# Substitutions in a minibinder against a response regulatory domain

The target was a response regulatory domain-containing protein from Flavobacteriaceae.

Target sequence: MKVLYLDDDTISRFLVCQAVKDKYEIDAVEKAEEAFELAKNNDYEILLIDINLNDPNIDGFGVLEKLKTFSHLKDSTYIAHTNYFGEEWKLKCIDGGFHYYNPKPFMLSEFEKLIKK

Starting minibinder: MSKFSGLTREEKRREVVQKRFMVKQKRLELKIVRGYYRTSKDAGEREFLRLAYAAIRARIAELREDIAILEEMLQ

Computed backbone of the complex, before any changes:
């Protein structure tokens, strides 16, 4: 199982990579363009996407929309990984096209509950 | 003057709720970083973790200051 993780926060990328290092292959990238280049050339079963990317041109919903245009990723699982709180944000993520909402901080046990359903 | 003066009263309340949750998230991140530091034997990783710990603490302080400003405005 291979994961693509997009998040502009260096600490967040470290925490996720450390949590999964002995269980899952992960490509963690800072910028949307890096995520698109990797997604174009690789298969990922899981796409873990931060909503707020500190980019005036694109947020995590925009990234989701573009990633879903890659035919080889149509059956992949898309997870929002965000510091935004509450049921309203969970519903926004699901209505926006994410399969799951996974609030920060990353917890391997919670992540595994989502992907092993 | 305040960076929050353009927000409505409802928007200020929502900001307080979100920032309080962010503080809780950051405090949990701090515990996780501290745990990795205790077990790490790599000098480069240990230095990164020290800097991350300090950065998370600074972020918590910023969030708490924002909350205090918002709560003053909501009185």

All structures and binding outcomes described here were predicted by computation, not measured.

## Trial 1: E45D+F48K+A55E

In the second helix of the starting design, the first reference, E45 touched target F14 and hydrogen-bonded to target Q18. F48 lay against target T10, I11 and F14, and A55 grazed I11. With E45D+F48K+A55E installed, the design was predicted to be a far inferior binder.

D45 hardly reached the target, K48 kept only F14, and E55 met I11. Trading an aromatic ring for a charge on this largely nonpolar patch probably hurt, although the substitutions were not separated.

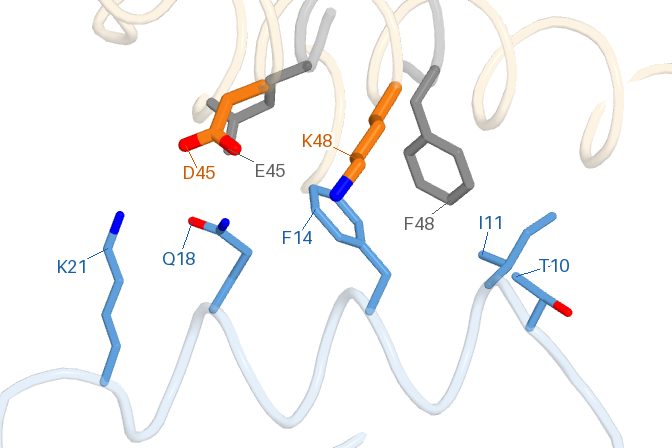
F48K and E45D near target T10, I11, F14, Q18 and K21, with old side chains gray, new ones orange and target residues blue. Dashes in these pictures mark polar contacts in a single prediction; the text counts only contacts that most of the models share.

## Trial 2: E29D

Binder E29, in the first helix, rested against target L15 and P105. By the prediction, E29D was a loss for binding.

D29 kept L15 but not P105. Elsewhere, binder Y36 gained target F14, while binder E45 lost its hydrogen bond to target Q18. Since the charge was unchanged, glutamate's extra methylene probably mattered for reach.

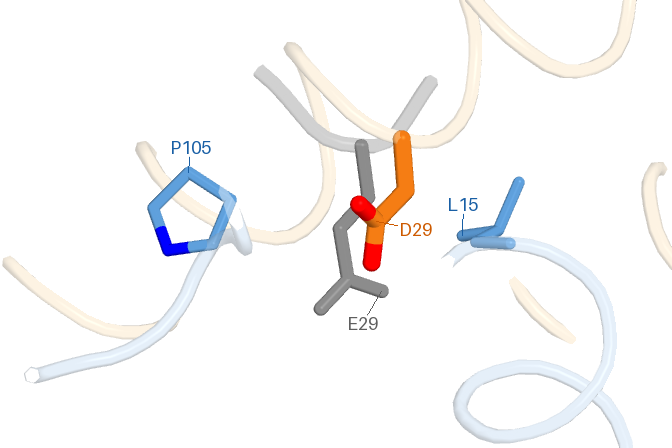
E29D with target L15 and P105.

## Trial 3: Q18R+Y36E

In the first helix, binder Q18 hydrogen-bonded to the backbone of target F85, and Y36 covered target L15 and Q18. The binder was changed by Q18R+Y36E, and the predicted result was severe impairment.

R18 touched F85 without the hydrogen bond. E36 bonded to target Q18 but left L15, and binder E45 lost its own bond to that glutamine. The new polar contact apparently could not repay these losses.

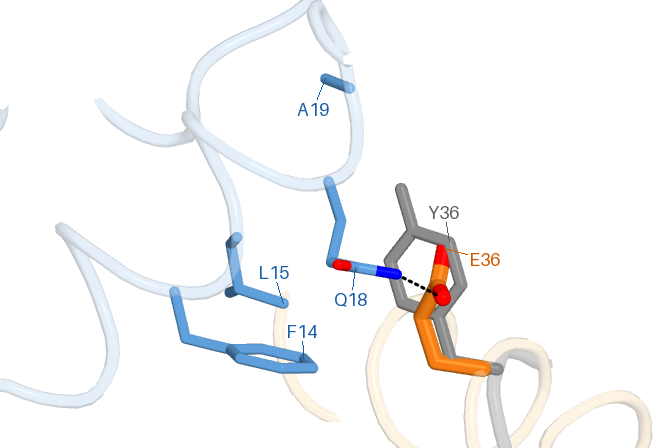
Y36E with target F14, L15, Q18 and A19.

## Trial 4: L28I+I56L

Binder L28, in the first helix, touched target P105, and I56, in the second, touched target I11. With L28I+I56L, predicted affinity rose, and this design became the reference.

Both new residues kept those partners, while binder I32 gained target L15 and Y36 gained target F14. Moving a branch point preserves hydrophobicity but alters shape, which may have seated the helices better. Neither substitution could be credited alone.

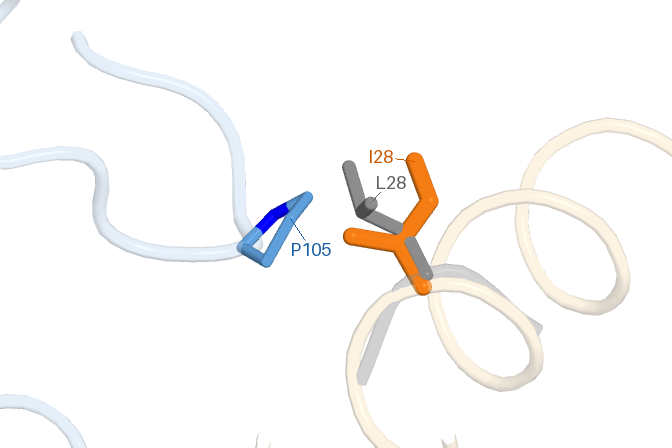
L28I beside target P105.

## Trial 5: F21M+Y36F+L56V

Binder F21, in the first helix, lay against target F85; Y36 touched target F14, L15 and Q18; and L56 touched I11. The F21M+Y36F+L56V form was predicted to grip the target far less tightly.

M21 retained F85, but F36 lost F14 and V56 scarcely reached I11. Binder Q25 lost its hydrogen bond to the target N83 backbone, and binder E29 came near the like charge of target D9. Conservative substitutions may together have loosened the fit.

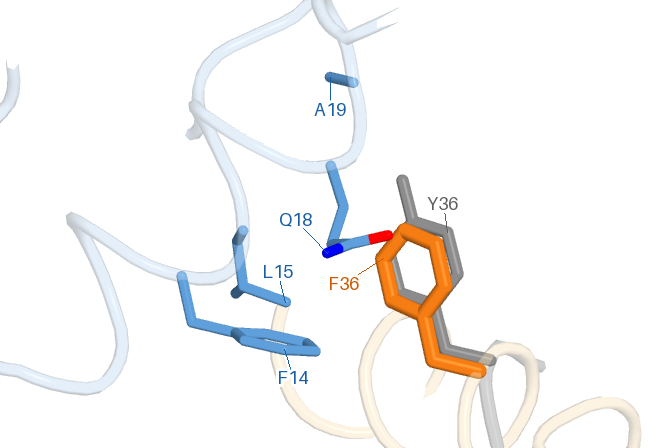
Y36F with target F14, L15, Q18 and A19.

## Trial 6: Q18N+L49F

Binder Q18 bonded to the target F85 backbone, and L49, in the second helix, contacted target F14. With Q18N+L49F installed, the design was expected to be a much poorer binder.

F49 still met F14, but N18 only brushed F85. Binder Q25 also lost target N83, and I32 lost target L15. Asparagine may have been too short for the hydrogen bond, though the bulkier F49 could have contributed.

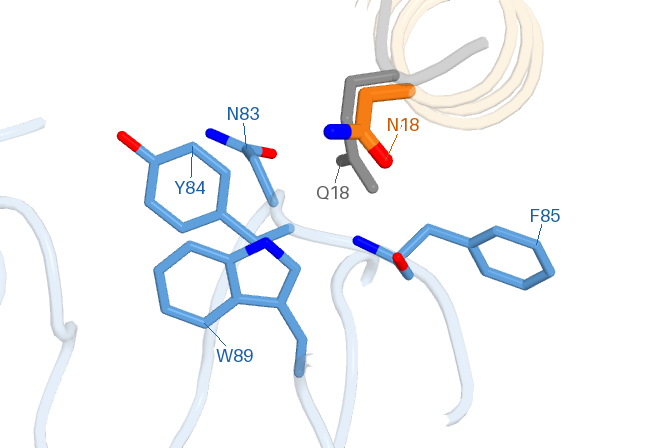
Q18N with target N83, Y84, F85 and W89.

## Trial 7: L56F

Binder L56 sat against target I11. In the modelling, L56F was a large loss for binding.

The ring touched both I11 and L15 of the target, yet binder I32 lost L15 and Y36 lost target F14. A larger hydrophobe can reach more surface while displacing its neighbours, which seemed to happen here.

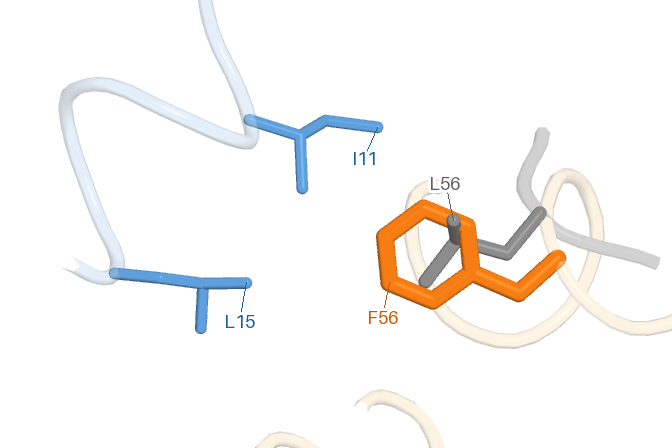
L56F with target I11 and L15.

## Trial 8: Y36P

Binder Y36 spanned target F14, L15 and Q18. The substitution Y36P was made, and sharply impaired binding was predicted to follow.

P36 only skimmed target F14 and Q18, while binder E45 lost F14 and F48 lost target I11. Proline removed the broad ring and, lacking a backbone NH, probably disturbed the helix as well.

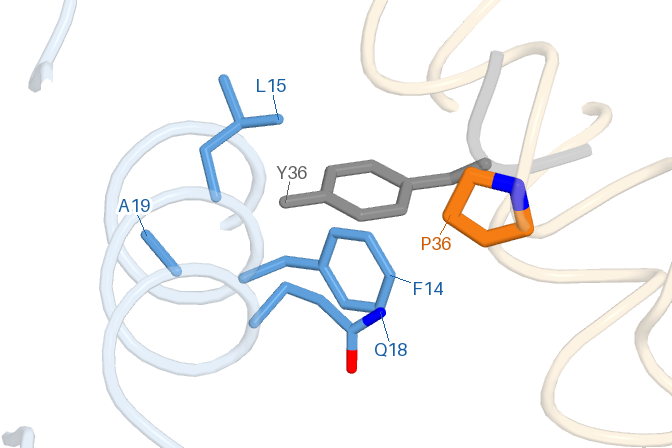
Y36P with target F14, L15, Q18 and A19.

## Trial 9: Q18S+Y36I

Binder Q18 bonded to the target F85 backbone, and Y36 lay across target F14, L15 and Q18. With Q18S+Y36I, computed affinity fell.

S18 made no lasting contact, and I36 kept target F14 and Q18 but not L15. Both replacements were smaller, so lost reach at either site could explain the decline.

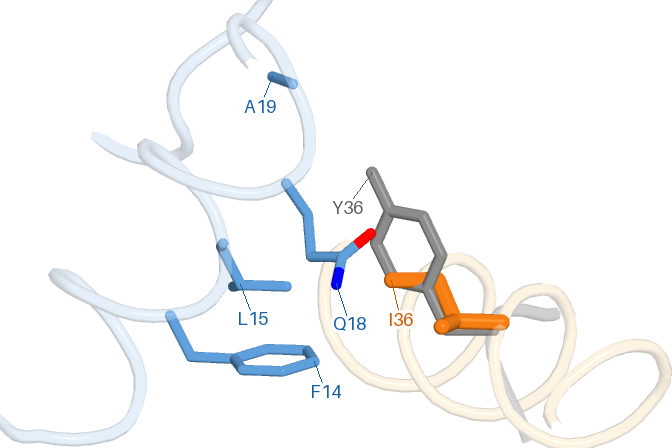
Y36I with target F14, L15, Q18 and A19.

## Trial 10: Q18Y+F21L+F48Y

Binder Q18 and F21 both engaged target F85, while F48 covered target T10, I11 and F14. The Q18Y+F21L+F48Y form was modelled as holding the target much less tightly.

Y18 found no stable partner, L21 kept F85, and Y48 lost I11. Binder Q25, I32 and Y36 also lost interactions. The missing hydrogen bond at position 18 was one plausible cause among several.

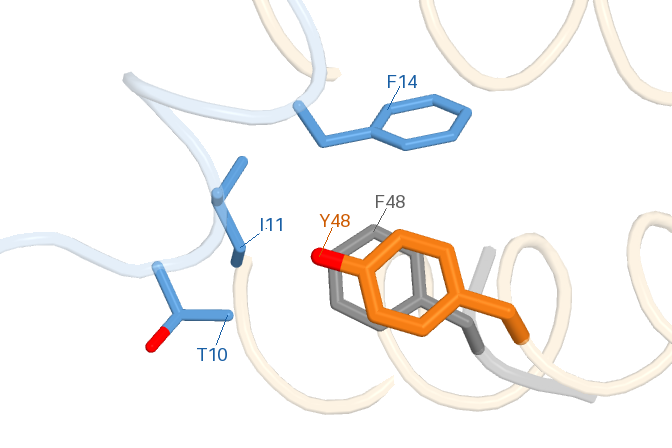
F48Y with target T10, I11 and F14.

## Trial 11: F48E

Binder F48 rested on target T10, I11 and F14. With F48E installed, the prediction was for a far weaker binder.

E48 made only glancing contact with F14. Binder Y36 and E45 lost F14 too, and I32 lost target L15. This lone substitution suggested that the ring supported the surrounding packing, a role ill suited to a carboxylate that prefers water.

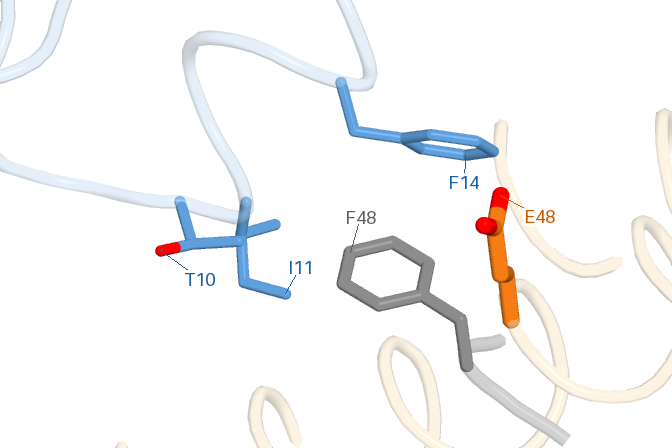
F48E with target T10, I11 and F14.

## Trial 12: M22Q+K24I+L30A

In the first helix, binder M22 touched target N83, whereas K24 and L30 had no regular target partner. By the calculation, M22Q+K24I+L30A was a gain for binding, and it became the reference.

Q22 still touched N83, and I24 and A30 stayed out of contact. An amide might suit the polar asparagine better than methionine did, but the contacts did not explain the gain.

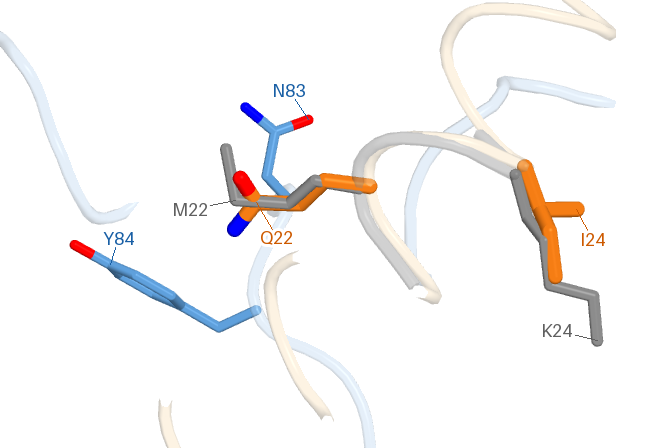
M22Q and K24I with target N83 and Y84.

## Trial 13: Q18N+F21R

Binder Q18 lay against target F85 and bonded to its backbone, and F21 also touched F85. The binder was changed by Q18N+F21R, with impairment as the predicted consequence.

N18 only grazed target N83, Y84 and F85, while R21 kept F85. Binder R14 gained a salt bridge to target E88, which apparently did not offset losing the hydrogen bond, the aromatic ring, or both.

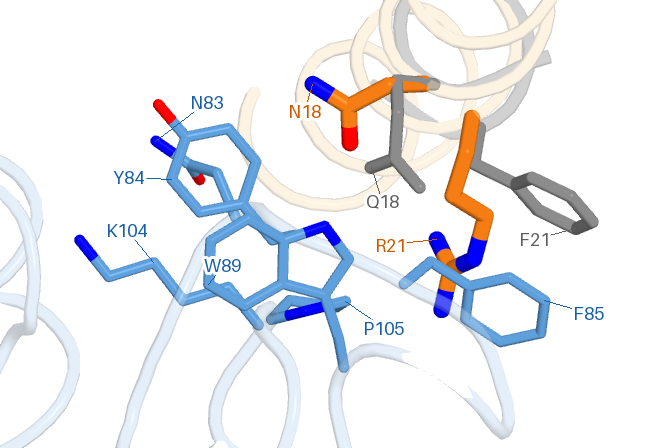
Q18N and F21R with target N83, Y84, F85, W89, K104 and P105.

## Trial 14: Q18Y+Q22E+Y36W

Binder Q18 engaged target F85, Q22 touched target N83, and Y36 covered target F14, L15 and Q18. With Q18Y+Q22E+Y36W, predicted affinity fell steeply.

W36 kept the tyrosine's partners, but Y18 moved to target W89 and E22 hardly met N83. This pointed to weakened contact with the target's N83–F85 loop, without clearing the larger tryptophan.

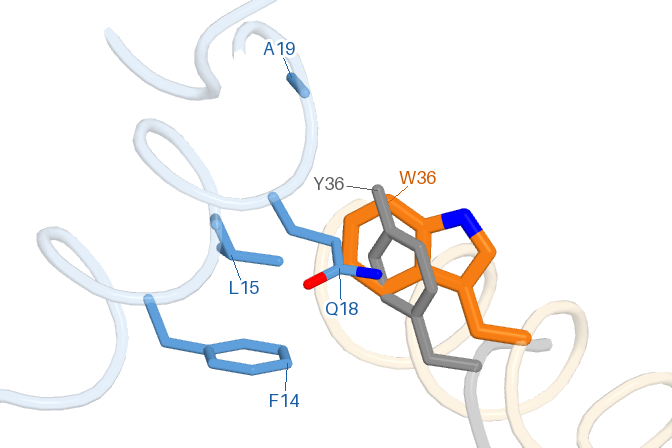
Y36W with target F14, L15, Q18 and A19.

## Trial 15: K26H

Binder K26, in the first helix, lightly brushed target N83. The K26H form was predicted to grip the target more tightly and became the reference.

H26 itself had no persistent contact. However, binder Q22 gained a hydrogen bond to the N83 backbone and contact with target F85, and binder R59 formed a salt bridge with target D9. Binder Q25 gave up its hydrogen bonds to the backbone of target N83 and K104. The benefit was probably indirect, arising from this rearrangement.

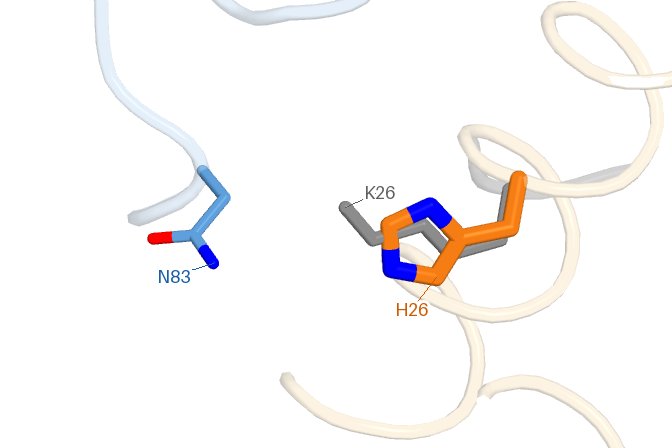
K26H near target N83.

## Trial 16: Q25D

Binder Q25, in the first helix, nestled against target F85, K104 and P105. With Q25D installed, the design was computed to be a greatly inferior binder.

The binder docked differently, with D25 touching and hydrogen-bonding to target N83. The shorter, charged side chain probably could not fill glutamine's place between the target loops.

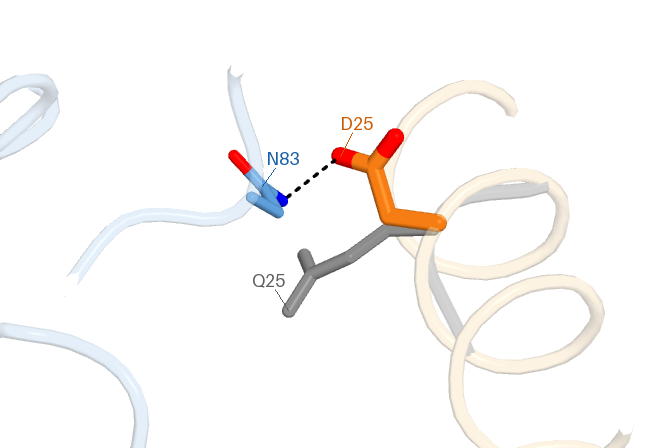
Q25D with target N83, the old binder overlaid on the new pose.

## Trial 17: F48N

Binder F48 now contacted target T10 and F14. As modelled, F48N was a loss for binding.

N48 fell out of contact, binder Y36 lost target L15, and E45 lost F14. A neutral polar residue thus also cost predicted affinity, suggesting that the ring's absence mattered even without an added charge.

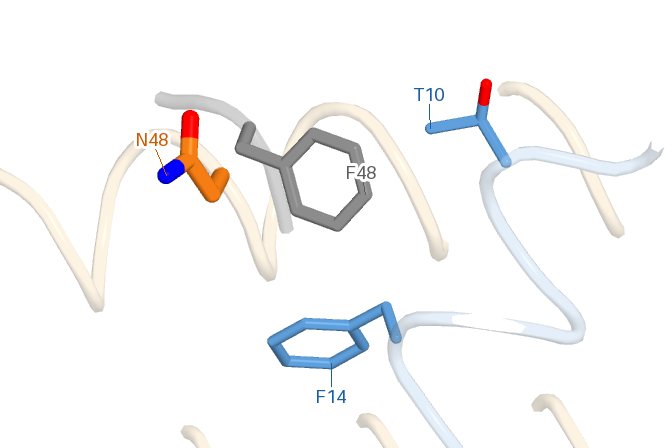
F48N with target T10 and F14.

## Trial 18: K41S

Binder K41, in the loop between the helices, made no sustained target contact. The substitution K41S was made, and essentially no net effect on binding was predicted.

S41 likewise stayed clear of the target, which probably explained the indifference. The reference kept K41.

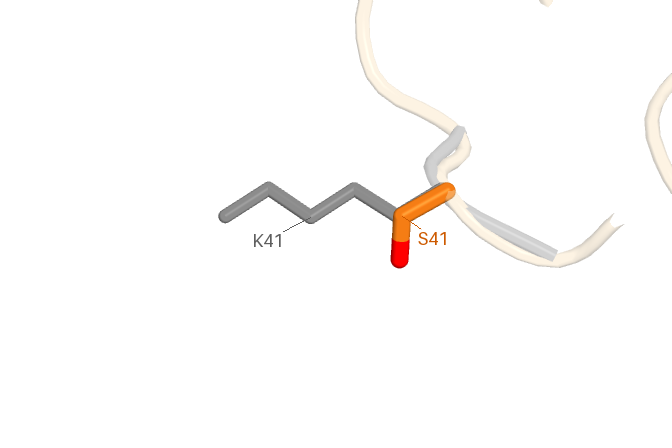
K41S, with no target residue near enough to be drawn.

## Trial 19: Q18I+L49Q

Binder Q18 touched and hydrogen-bonded to target F85, and L49 lay against target F14. With Q18I+L49Q, expected affinity dropped sharply.

I18, whose side chain cannot hydrogen-bond, shifted to target Y84, while Q49 still met F14. Binder Q22, Y36 and E45 lost target F85, L15 and F14, respectively. Either a nonpolar residue at the polar site or the reverse could have been responsible.

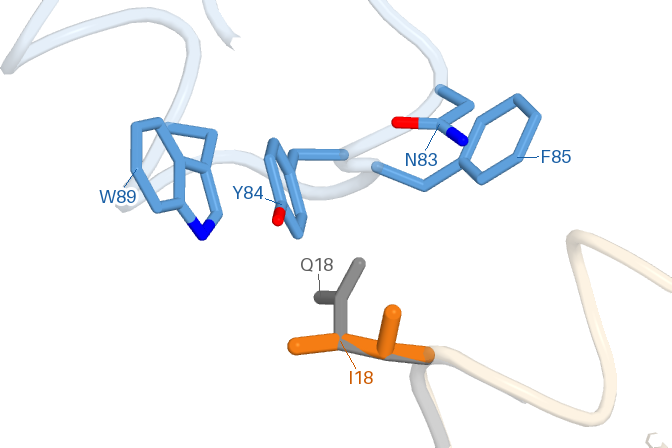
Q18I with target N83, Y84, F85 and W89.

## What the target wanted from a binder

The best design came from trial 15 and carried M22Q+K24I+K26H+L28I+L30A+I56L. It was predicted to bind far better than the start, with a confidently modelled interface.

Final sequence: MSKFSGLTREEKRREVVQKRFQVIQHRIEAKIVRGYYRTSKDAGEREFLRLAYAALRARIAELREDIAILEEMLQ

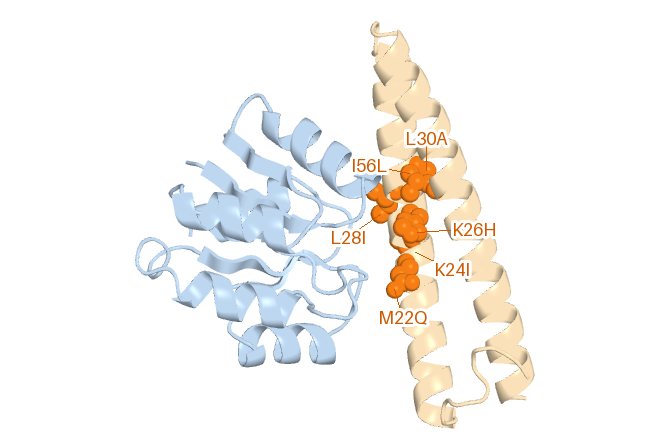
The final complex, with the target pale blue, the binder pale orange and side chains that differ from the start as orange spheres.

Against the target's helical patch of T10, I11, F14 and L15, the predictions favored well-fitted, mostly hydrophobic binder residues: I32, Y36, F48, L49, A52 and L56. Lone substitutions supported phenylalanine over polar residues at 48, leucine over phenylalanine at 56, and tyrosine over proline at 36. Binder E45 and the R59 salt bridge to target D9 completed this side.

At the target's loops, the predictions favored binder glutamines at 18 and 22, bonding to the F85 and N83 backbones, with F21 against F85. Every replacement of binder Q18 lost its hydrogen bond, although none was tested alone. Binder Q25, I28 and E29 met target P105, and histidine was preferred to lysine at nearby binder position 26.

The changes to avoid, according to the predictions, were shortening 25 or 29 to aspartate, removing the ring at 48, adding bulk at 56 and placing proline at 36.